# Thioredoxin nanobody: interface notes

Target, thioredoxin: MALEITDNTFKELVLDSDKPVLVDFWAVWCGPCRMVGPIVEELANDFEGKAVVGKVDVDNNQQVSVDYGIRNIPTLLIFKNGEVVDKVVGVAPKEVLAEKLSAHL

Starting nanobody: QVQLVESGGGLVQAGGSLRLSCAASGATGNFMKMTWFRQAPGKEREFVAAVMTRSGSTTYLPSVKGRFTISRDNAKNTVYLQMSSLKPEDTAVYYCGGWLLITGGTPYYSFYWGQGTQVTVSS

Co-folded model of the target and the binder:
Amino acid sequence: MALEITDNTFKELVLDSDKPVLVDFWAVWCGPCRMVGPIVEELANDFEGKAVVGKVDVDNNQQVSVDYGIRNIPTLLIFKNGEVVDKVVGVAPKEVLAEKLSAHL
Amino acid sequence: QVQLVESGGGLVQAGGSLRLSCAASGATGNFMKMTWFRQAPGKEREFVAAVMTRSGSTTYLPSVKGRFTISRDNAKNTVYLQMSSLKPEDTAVYYCGGWLLITGGTPYYSFYWGQGTQVTVSS
């Protein structure tokens, strides 16, 4: 299951993680974001134990969204060792996202 | 070209009122959400208020709730921030922003900012 990540948990769950982290930035009203949701859930299952997969609701977590310059949604960021190492804007196929996450394992 | 232009800022005494306006041009009808932010000198930008353009649903920063009202005029593509009972701590540059649906490919939402309008509240 993809983690719910908030302004208050971002450091612990993403920045301090010893594994790569895929973060899906989304909003409830965003139709394209809802197309990505099922893909993100599949990736969370596929990468269990290898990577952390989570979601940030930009409406309820504005500080993280501002800190990472999230100007488009959906946006997926991959973090490793507390730094952004990859970025995807918009809807992408599962295999593209899986390949990018695997590259940072 | 999409533009958001704020107006209505100025100098006002504590307890006073101002009405800010944000006019959108260059892109029509596709803004899903309009938001006001503010930034005081030396501080991080903070959320103030937002409105969903279709439903009219609103959200406010707790410290301004009951004092500020966000509203919109669909006919003019304009969003307002009515500020009342102003305090010196409300002094900041106020920015309008909005989430615009981008079409012409795989759709996504992009966020646009205005240039800001200064609000100064003297004690």
């Amino acid at each position: 299951m993809a983690l719910e990540i908030t302004d208050n948990t971002f450091k612990e769950l993403v920045l301090d993680s010893d594994k790569p982290v895929l973060v899906d930035f989304w909003a409830v009203w965003c139709g394209p974001c809802r197309m990505v949701g099922p893909i993100v859930e599949e990736l969370a299952n596929d990468f269990e134990g290898k990577a952390v997969v989570g979601k940030v609701d930009v409406d309820n977590n504005q500080q993280v969204s501002v800190d990472y310059g999230i100007r488009n949604i959906p946006t997926l960021l991959i973090f490793k060792n507390g730094e952004v190492v990859d970025k995807v804007v918009g809807v992408a196929p599962k295999e593209v996202l899986a390949e990018k996450l695997s590259a940072h394992l | 070209q999409v533009q958001l232009v704020e107006s209505g800022g100025g100098l006002v005494q504590a307890g006073g009122s101002l009405r800010l306006s944000c006019a959108a041009s260059g892109a029509t009808g596709n803004f899903m959400k309009m938001t006001w932010f503010r930034q005081a000198p030396g501080k991080e930008r903070e959320f103030v208020a937002a409105v969903m353009t279709r439903s009219g649903s609103t959200t406010y920063l707790p410290s301004v709730k009951g004092r500020f009202t966000i509203s919109r005029d669909n006919a003019k593509n304009t969003v307002y921030l009515q500020m009342s009972s102003l305090k010196p701590e409300d002094t900041a540059v106020y920015y309008c922003g909005g989430w615009l649906l981008i079409t012409g490919g795989t759709p996504y939402y992009s966020f646009y900012w205005g240039q800001g309008t200064q609000v100064t509240v003297s004690s």

The structures, contacts and binding outcomes described here were all computed, and none was measured in the laboratory.

## CDR3 against W29, N72 and V91

Round 1 made two mutations in CDR3: W to T at position 99 and T to Y at position 106, counting sequentially along the nanobody chain. In the template, the binder's W99 lay against W29, R71, N72 and I73 of the target, while its T106 rested on the target's V91. The double mutant was predicted to bind far more weakly, and the template stayed as it was. No dependable placement came out of the prediction, so the new contacts can't be read. Threonine is much smaller than tryptophan and has no aromatic ring, which may have cost the binder its broad contact at 99. This round alone can't divide the blame between the two positions.

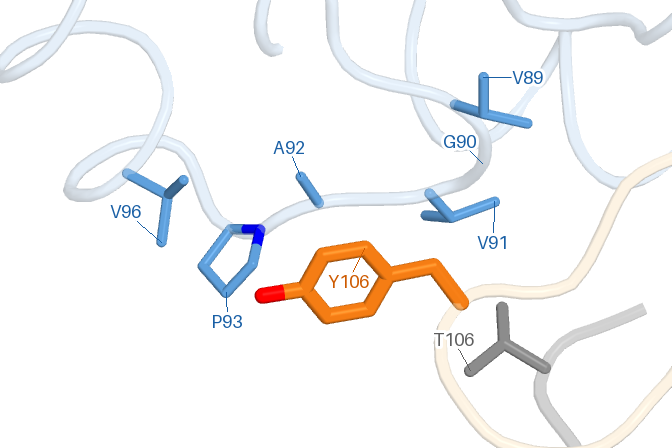
Close-up of T106Y, with the old side chain in gray, the new one in orange and target residues V89, G90, V91, A92, P93 and V96 in blue. The close-ups each come from a single predicted structure, whose polar contacts are dashed; the text follows the consensus of the predictions, so the two can differ.

Round 2 changed Y to D at position 108, also in CDR3. The tyrosine had been in contact with the target's N72. This mutation was predicted to be severely damaging, and the template was kept. Here too the predicted placement was too uncertain to say what D108 touched. Aspartate swaps a large aromatic side chain for a small, negatively charged one, and the lost contact surface is a likely part of the problem.

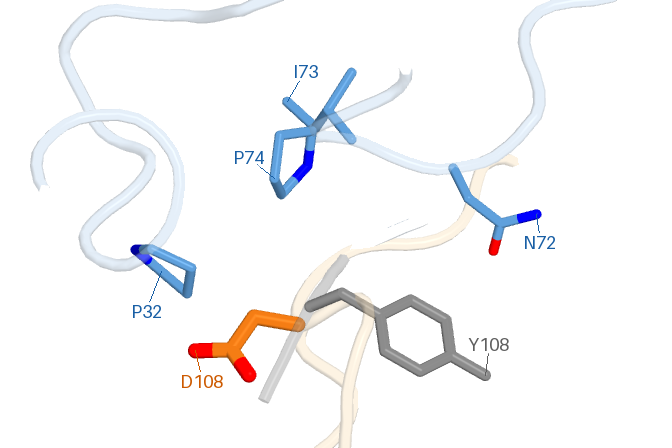
Close-up of Y108D, with target residues P32, N72, I73 and P74.

## CDR1 beside W29 and D59

In round 3 the mutation was M to E at position 32, in CDR1. M32 had packed against the target's W29. The mutant was a better predicted binder and became the new template. E32 still lay against W29. Elsewhere, the binder's Y109 picked up a contact with the target's P32, and the framework residue F47 let go of the target's Q62. These are small shifts, and they don't clearly explain the gain. What the round does show is that a charged side chain was accepted here in place of a greasy one.

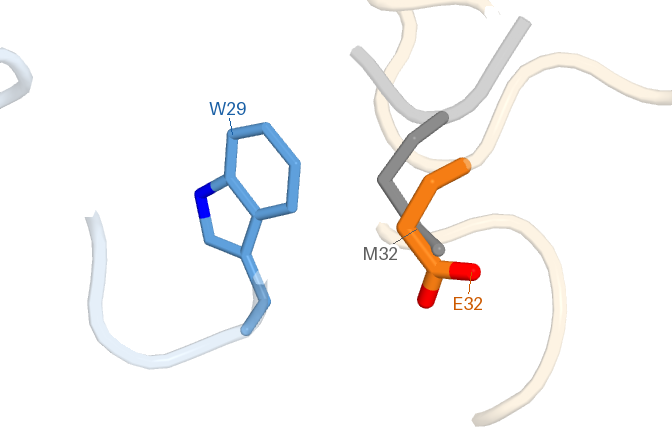
Close-up of M32E, with target residue W29.

Round 4 moved one residue along CDR1, with K to Y at position 33. This lysine formed a salt bridge with the target's D59. With tyrosine in its place, the design came out far behind in the prediction, and the template did not change. No trustworthy placement was available to show where Y33 went. Tyrosine carries no positive charge, so it could not replace the salt bridge to D59, and that is the simplest reading of the loss.

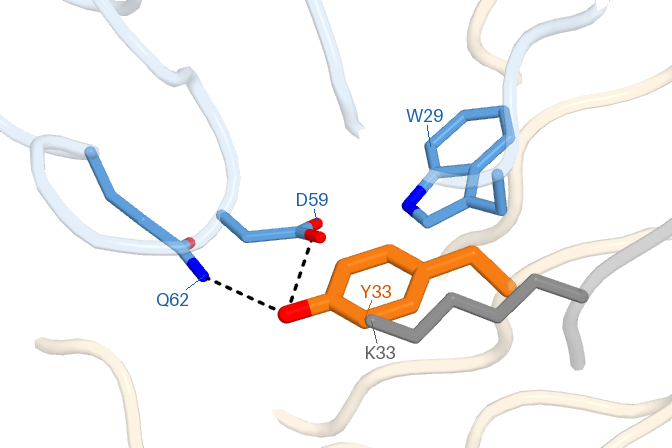
Close-up of K33Y, with target residues W29, D59 and Q62.

## CDR3 from W99 to I107

Round 5 returned to position 99, this time with W to L alone. The tryptophan was still covering W29, R71, N72 and I73 on the target. The leucine mutant was much less likely to bind, by the model, and the template was retained. Its placement was again too uncertain to describe. Leucine is greasy but smaller than tryptophan and not aromatic, so a nonpolar side chain by itself does not seem to be enough at this position.

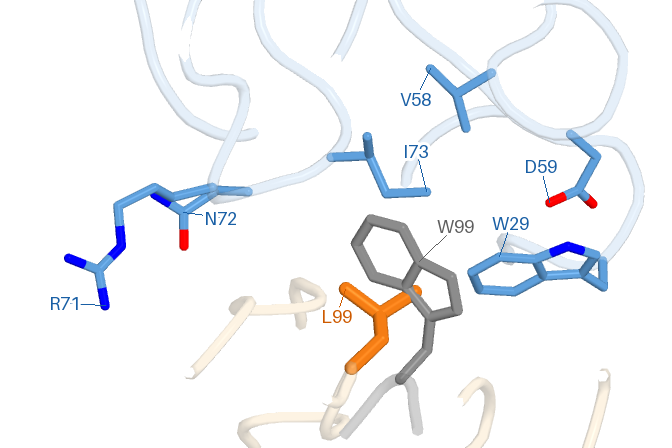
Close-up of W99L, with target residues W29, V58, D59, R71, N72 and I73.

Round 6 paired N to G at position 30 in CDR1 with P to I at position 107 in CDR3. N30 had no lasting contact with the target, whereas P107 sat against the target's P32. Together the mutations were predicted to strengthen binding, and the pair was carried forward as the new template. I107 kept the contact with P32 and added a backbone-to-backbone hydrogen bond with the target's V91. The neighboring T106 side chain now hydrogen-bonded to the backbone of V91 instead of packing on it, while S110 lost a hydrogen bond to the backbone of R71. G30 still touched nothing steadily. Isoleucine stays nonpolar without proline's rigid backbone, which may have helped, but the two mutations were not tested apart.

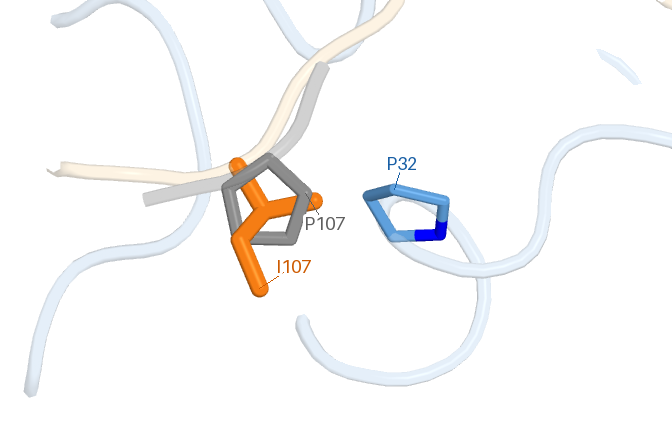
Close-up of P107I, with target residue P32.

## Positions 110 and 106, facing N72 and V91

In round 7, S became V at position 110 in CDR3. The serine had held a hydrogen bond with the target's N72. The valine version was a poorer predicted binder, so the template stood. V110 only grazed R71 and N72. Valine is close to serine in size but has no hydroxyl group, so the missing hydrogen bond probably accounts for at least part of the drop.

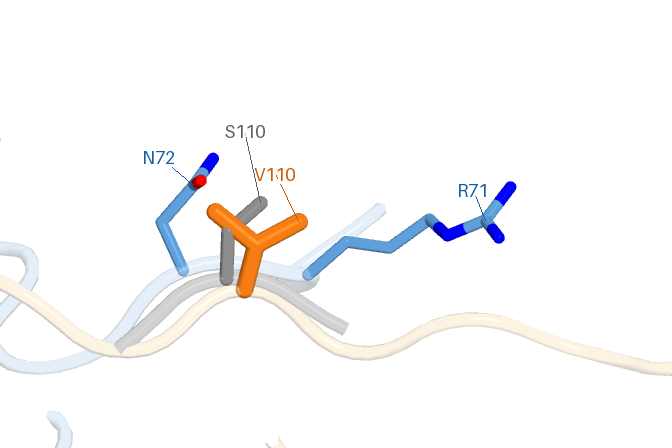
Close-up of S110V, with target residues R71 and N72.

Round 8 tried S to T at the same position, starting from the same serine and its hydrogen bond with N72. This mutation was predicted to be tolerated, with binding about level with the template, which was not replaced. T110 kept the hydrogen bond with N72 and its side chain formed another to the backbone of R71. Threonine retains the hydroxyl group, which fits with the design holding its ground, although the extra hydrogen bond brought no visible benefit.

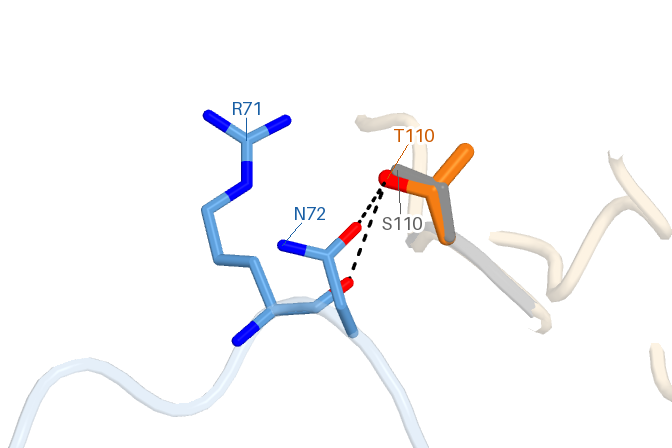
Close-up of S110T, with target residues R71 and N72.

Round 9 put D in place of T at position 106, where the threonine side chain had been hydrogen-bonded to the backbone of V91. The change was predicted to weaken binding, and the template remained in use. D106 no longer had that hydrogen bond and made only a marginal contact with the target's V89. A negative charge probably suits the nonpolar surroundings of V89 and V91 less well than threonine does.

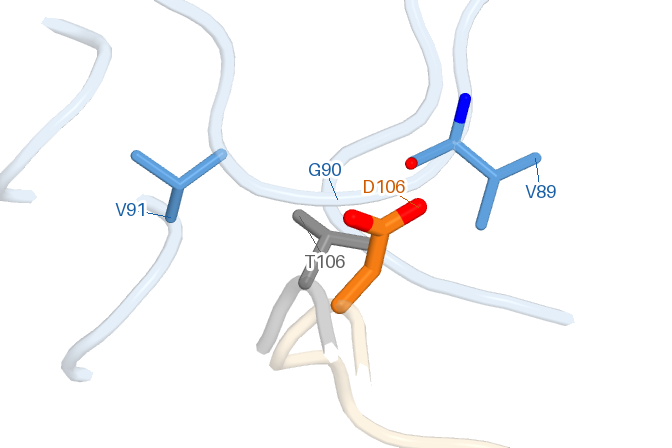
Close-up of T106D, with target residues V89, G90 and V91.

## CDR3 from 107 to 111, along P32 and R71

Round 10 combined I to L at position 107 with F to T at position 111. I107 packed on P32 and shared a backbone hydrogen bond with V91. F111 did the same kind of double duty with R71, packing on it and pairing with it backbone to backbone. The double mutant came out behind in the prediction and was not carried forward. Yet L107 and T111 kept all of those contacts, so the contact list does not explain the result. Threonine offers less nonpolar surface than phenylalanine, which could matter, but this round can't assign the loss to either mutation.

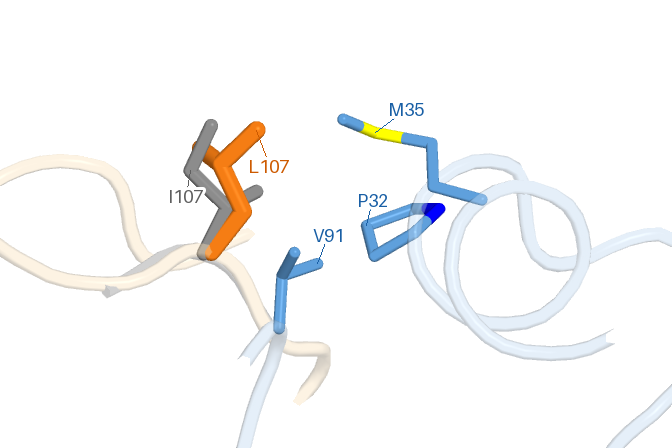
Close-up of I107L, with target residues P32, M35 and V91.

Round 11 brought in S to W at position 110 and F to Y at position 111. The serine had its hydrogen bond with N72, and the phenylalanine packed on R71 and paired with its backbone. The combination was predicted to be highly damaging, and the template was unchanged. W110 packed on R71 and N72 but no longer hydrogen-bonded to N72. Y111 kept the contacts of F111 and gained a further hydrogen bond from its backbone to R71. The bulk of tryptophan at a spot that had held a small polar residue is a plausible cause, though the mutations were tested only together.

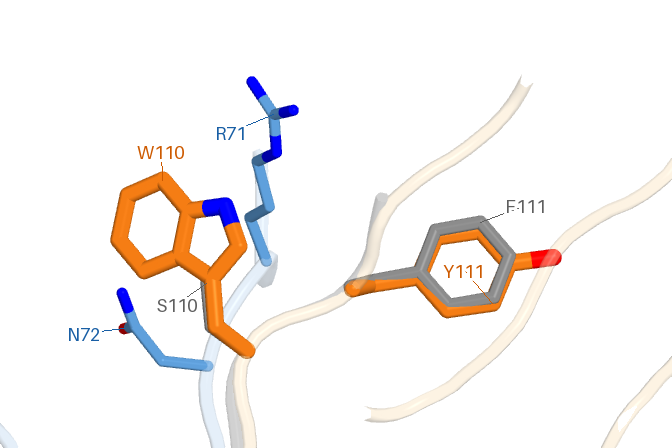
Close-up of S110W and F111Y, with target residues R71 and N72.

Round 12 changed Y to S at position 108. In the current template this tyrosine reached N72, V89 and G90 on the target. The serine mutant was less likely to bind, by the model, and the template was kept. S108 formed a hydrogen bond with N72, but the contacts with V89 and G90 were gone, and T106 lost its hydrogen bond to the backbone of V91. One new polar contact apparently did not make up for the missing aromatic surface.

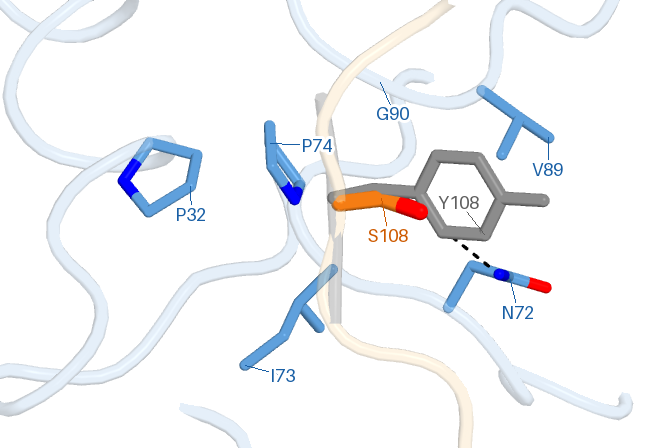
Close-up of Y108S, with target residues P32, N72, I73, P74, V89 and G90.

Round 13 turned to position 109, with Y to R. The tyrosine packed on W29, C30 and P32 and shared a backbone hydrogen bond with I73. The arginine mutant was predicted to bind far more weakly, leaving the template in place. R109 kept the backbone pairing and still touched W29 and P32, but it lost C30, and T106 again lost its hydrogen bond to V91. Arginine's positive charge and lack of an aromatic ring probably make it a poor match for this largely nonpolar patch.

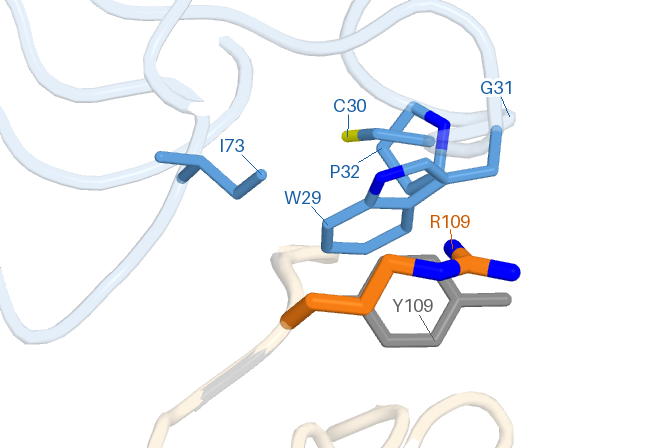
Close-up of Y109R, with target residues W29, C30, G31, P32 and I73.

Round 14 replaced the same tyrosine, with the same contacts, by G. This mutation too was predicted to be severely damaging, and the template did not move. G109 held only the backbone hydrogen bond with I73, and the whole binder shifted on the target. K33 and M52 came away from W29, and T106 lost V91. In exchange, K33 hydrogen-bonded to the backbone of D59 and F37 packed on V66, while E44 came close to the like-charged D67. Glycine has no side chain to fill the space, which may be why the placement slipped.

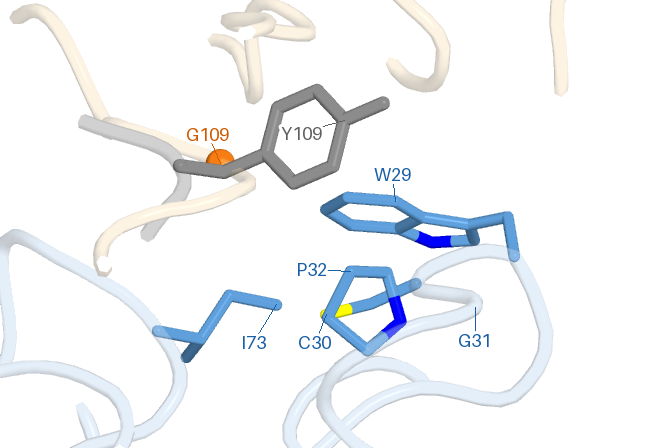
Close-up of Y109G, with target residues W29, C30, G31, P32 and I73.

Round 15 tested I to L at position 107 by itself. The isoleucine had its contact with P32 and its backbone hydrogen bond with V91. Predicted binding was essentially unchanged, and the template was not replaced. L107 preserved both contacts, although T106 lost its hydrogen bond to V91. The two side chains are alike in size and polarity, which fits the result. It also suggests that the loss in round 10 came from F to T at 111, or from the pairing, more than from leucine.

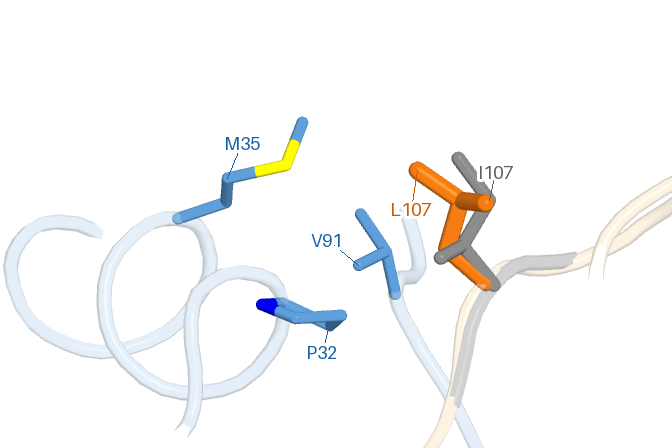
Close-up of I107L on its own, with target residues P32, M35 and V91.

## CDR1 at position 31

Round 16 changed F to W at position 31 in CDR1. The phenylalanine had no steady contact with the target. The tryptophan version came out ahead in the prediction and became the new template. W31 had no steady contact either, so the interface offers no explanation for the gain.

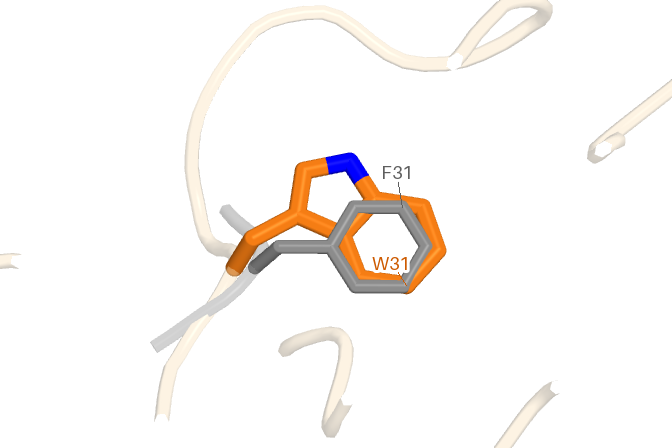
Close-up of F31W, where no target residue is close enough to be drawn.

## The resulting design

The overall best design was the one from round 16, carrying G30, W31, E32 and I107. It was predicted to bind far better than the starting nanobody, with a confidently predicted interface.

Final nanobody: QVQLVESGGGLVQAGGSLRLSCAASGATGGWEKMTWFRQAPGKEREFVAAVMTRSGSTTYLPSVKGRFTISRDNAKNTVYLQMSSLKPEDTAVYYCGGWLLITGGTIYYSFYWGQGTQVTVSS

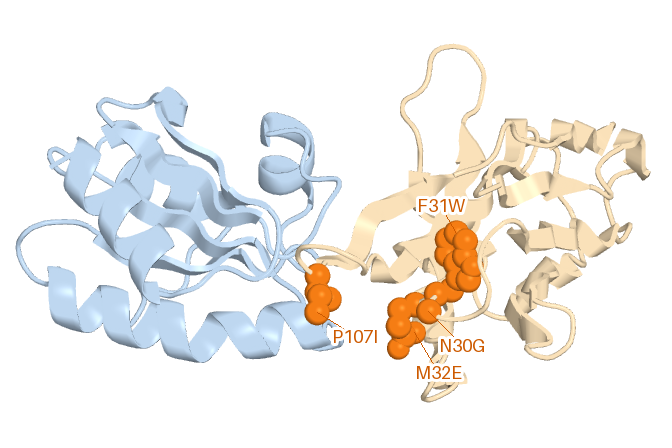
The whole final complex, with the target in pale blue, the binder in pale orange and the side chains that differ from the start as orange spheres.

## What this target wants from a binder

The predictions favor a large aromatic anchor on the target's W29 and the R71 to I73 stretch. W99 filled that role, and leucine alone was not an adequate substitute. Y109 belongs to the same core, over W29, C30 and P32, where both a charged side chain and no side chain at all were heavily penalized. Y108 also favored its aromatic ring, with serine costing less than aspartate.

Beside this core, a positive charge at 33 is favored to meet D59. Position 32 accepted glutamate against W29, to predicted advantage.

Around the edge, the needs are more specific. Position 110 favors a small side chain with a hydroxyl group, near N72; valine was worse, and tryptophan did badly in a pair. Threonine is preferred to aspartate at 106, near V91, while tyrosine there was never tested alone. Position 107 suits isoleucine or leucine against P32, and the gain over proline came together with glycine at 30. Phenylalanine at 111 is the safer choice beside R71, though its replacements were tried only in pairs.

The things to avoid are shrinking the aromatic core, removing the charge that faces D59, and placing a negative charge at 106 or 108. The benefit of tryptophan at 31 is worth keeping, but it shows that a predicted gain does not always come with a visible contact.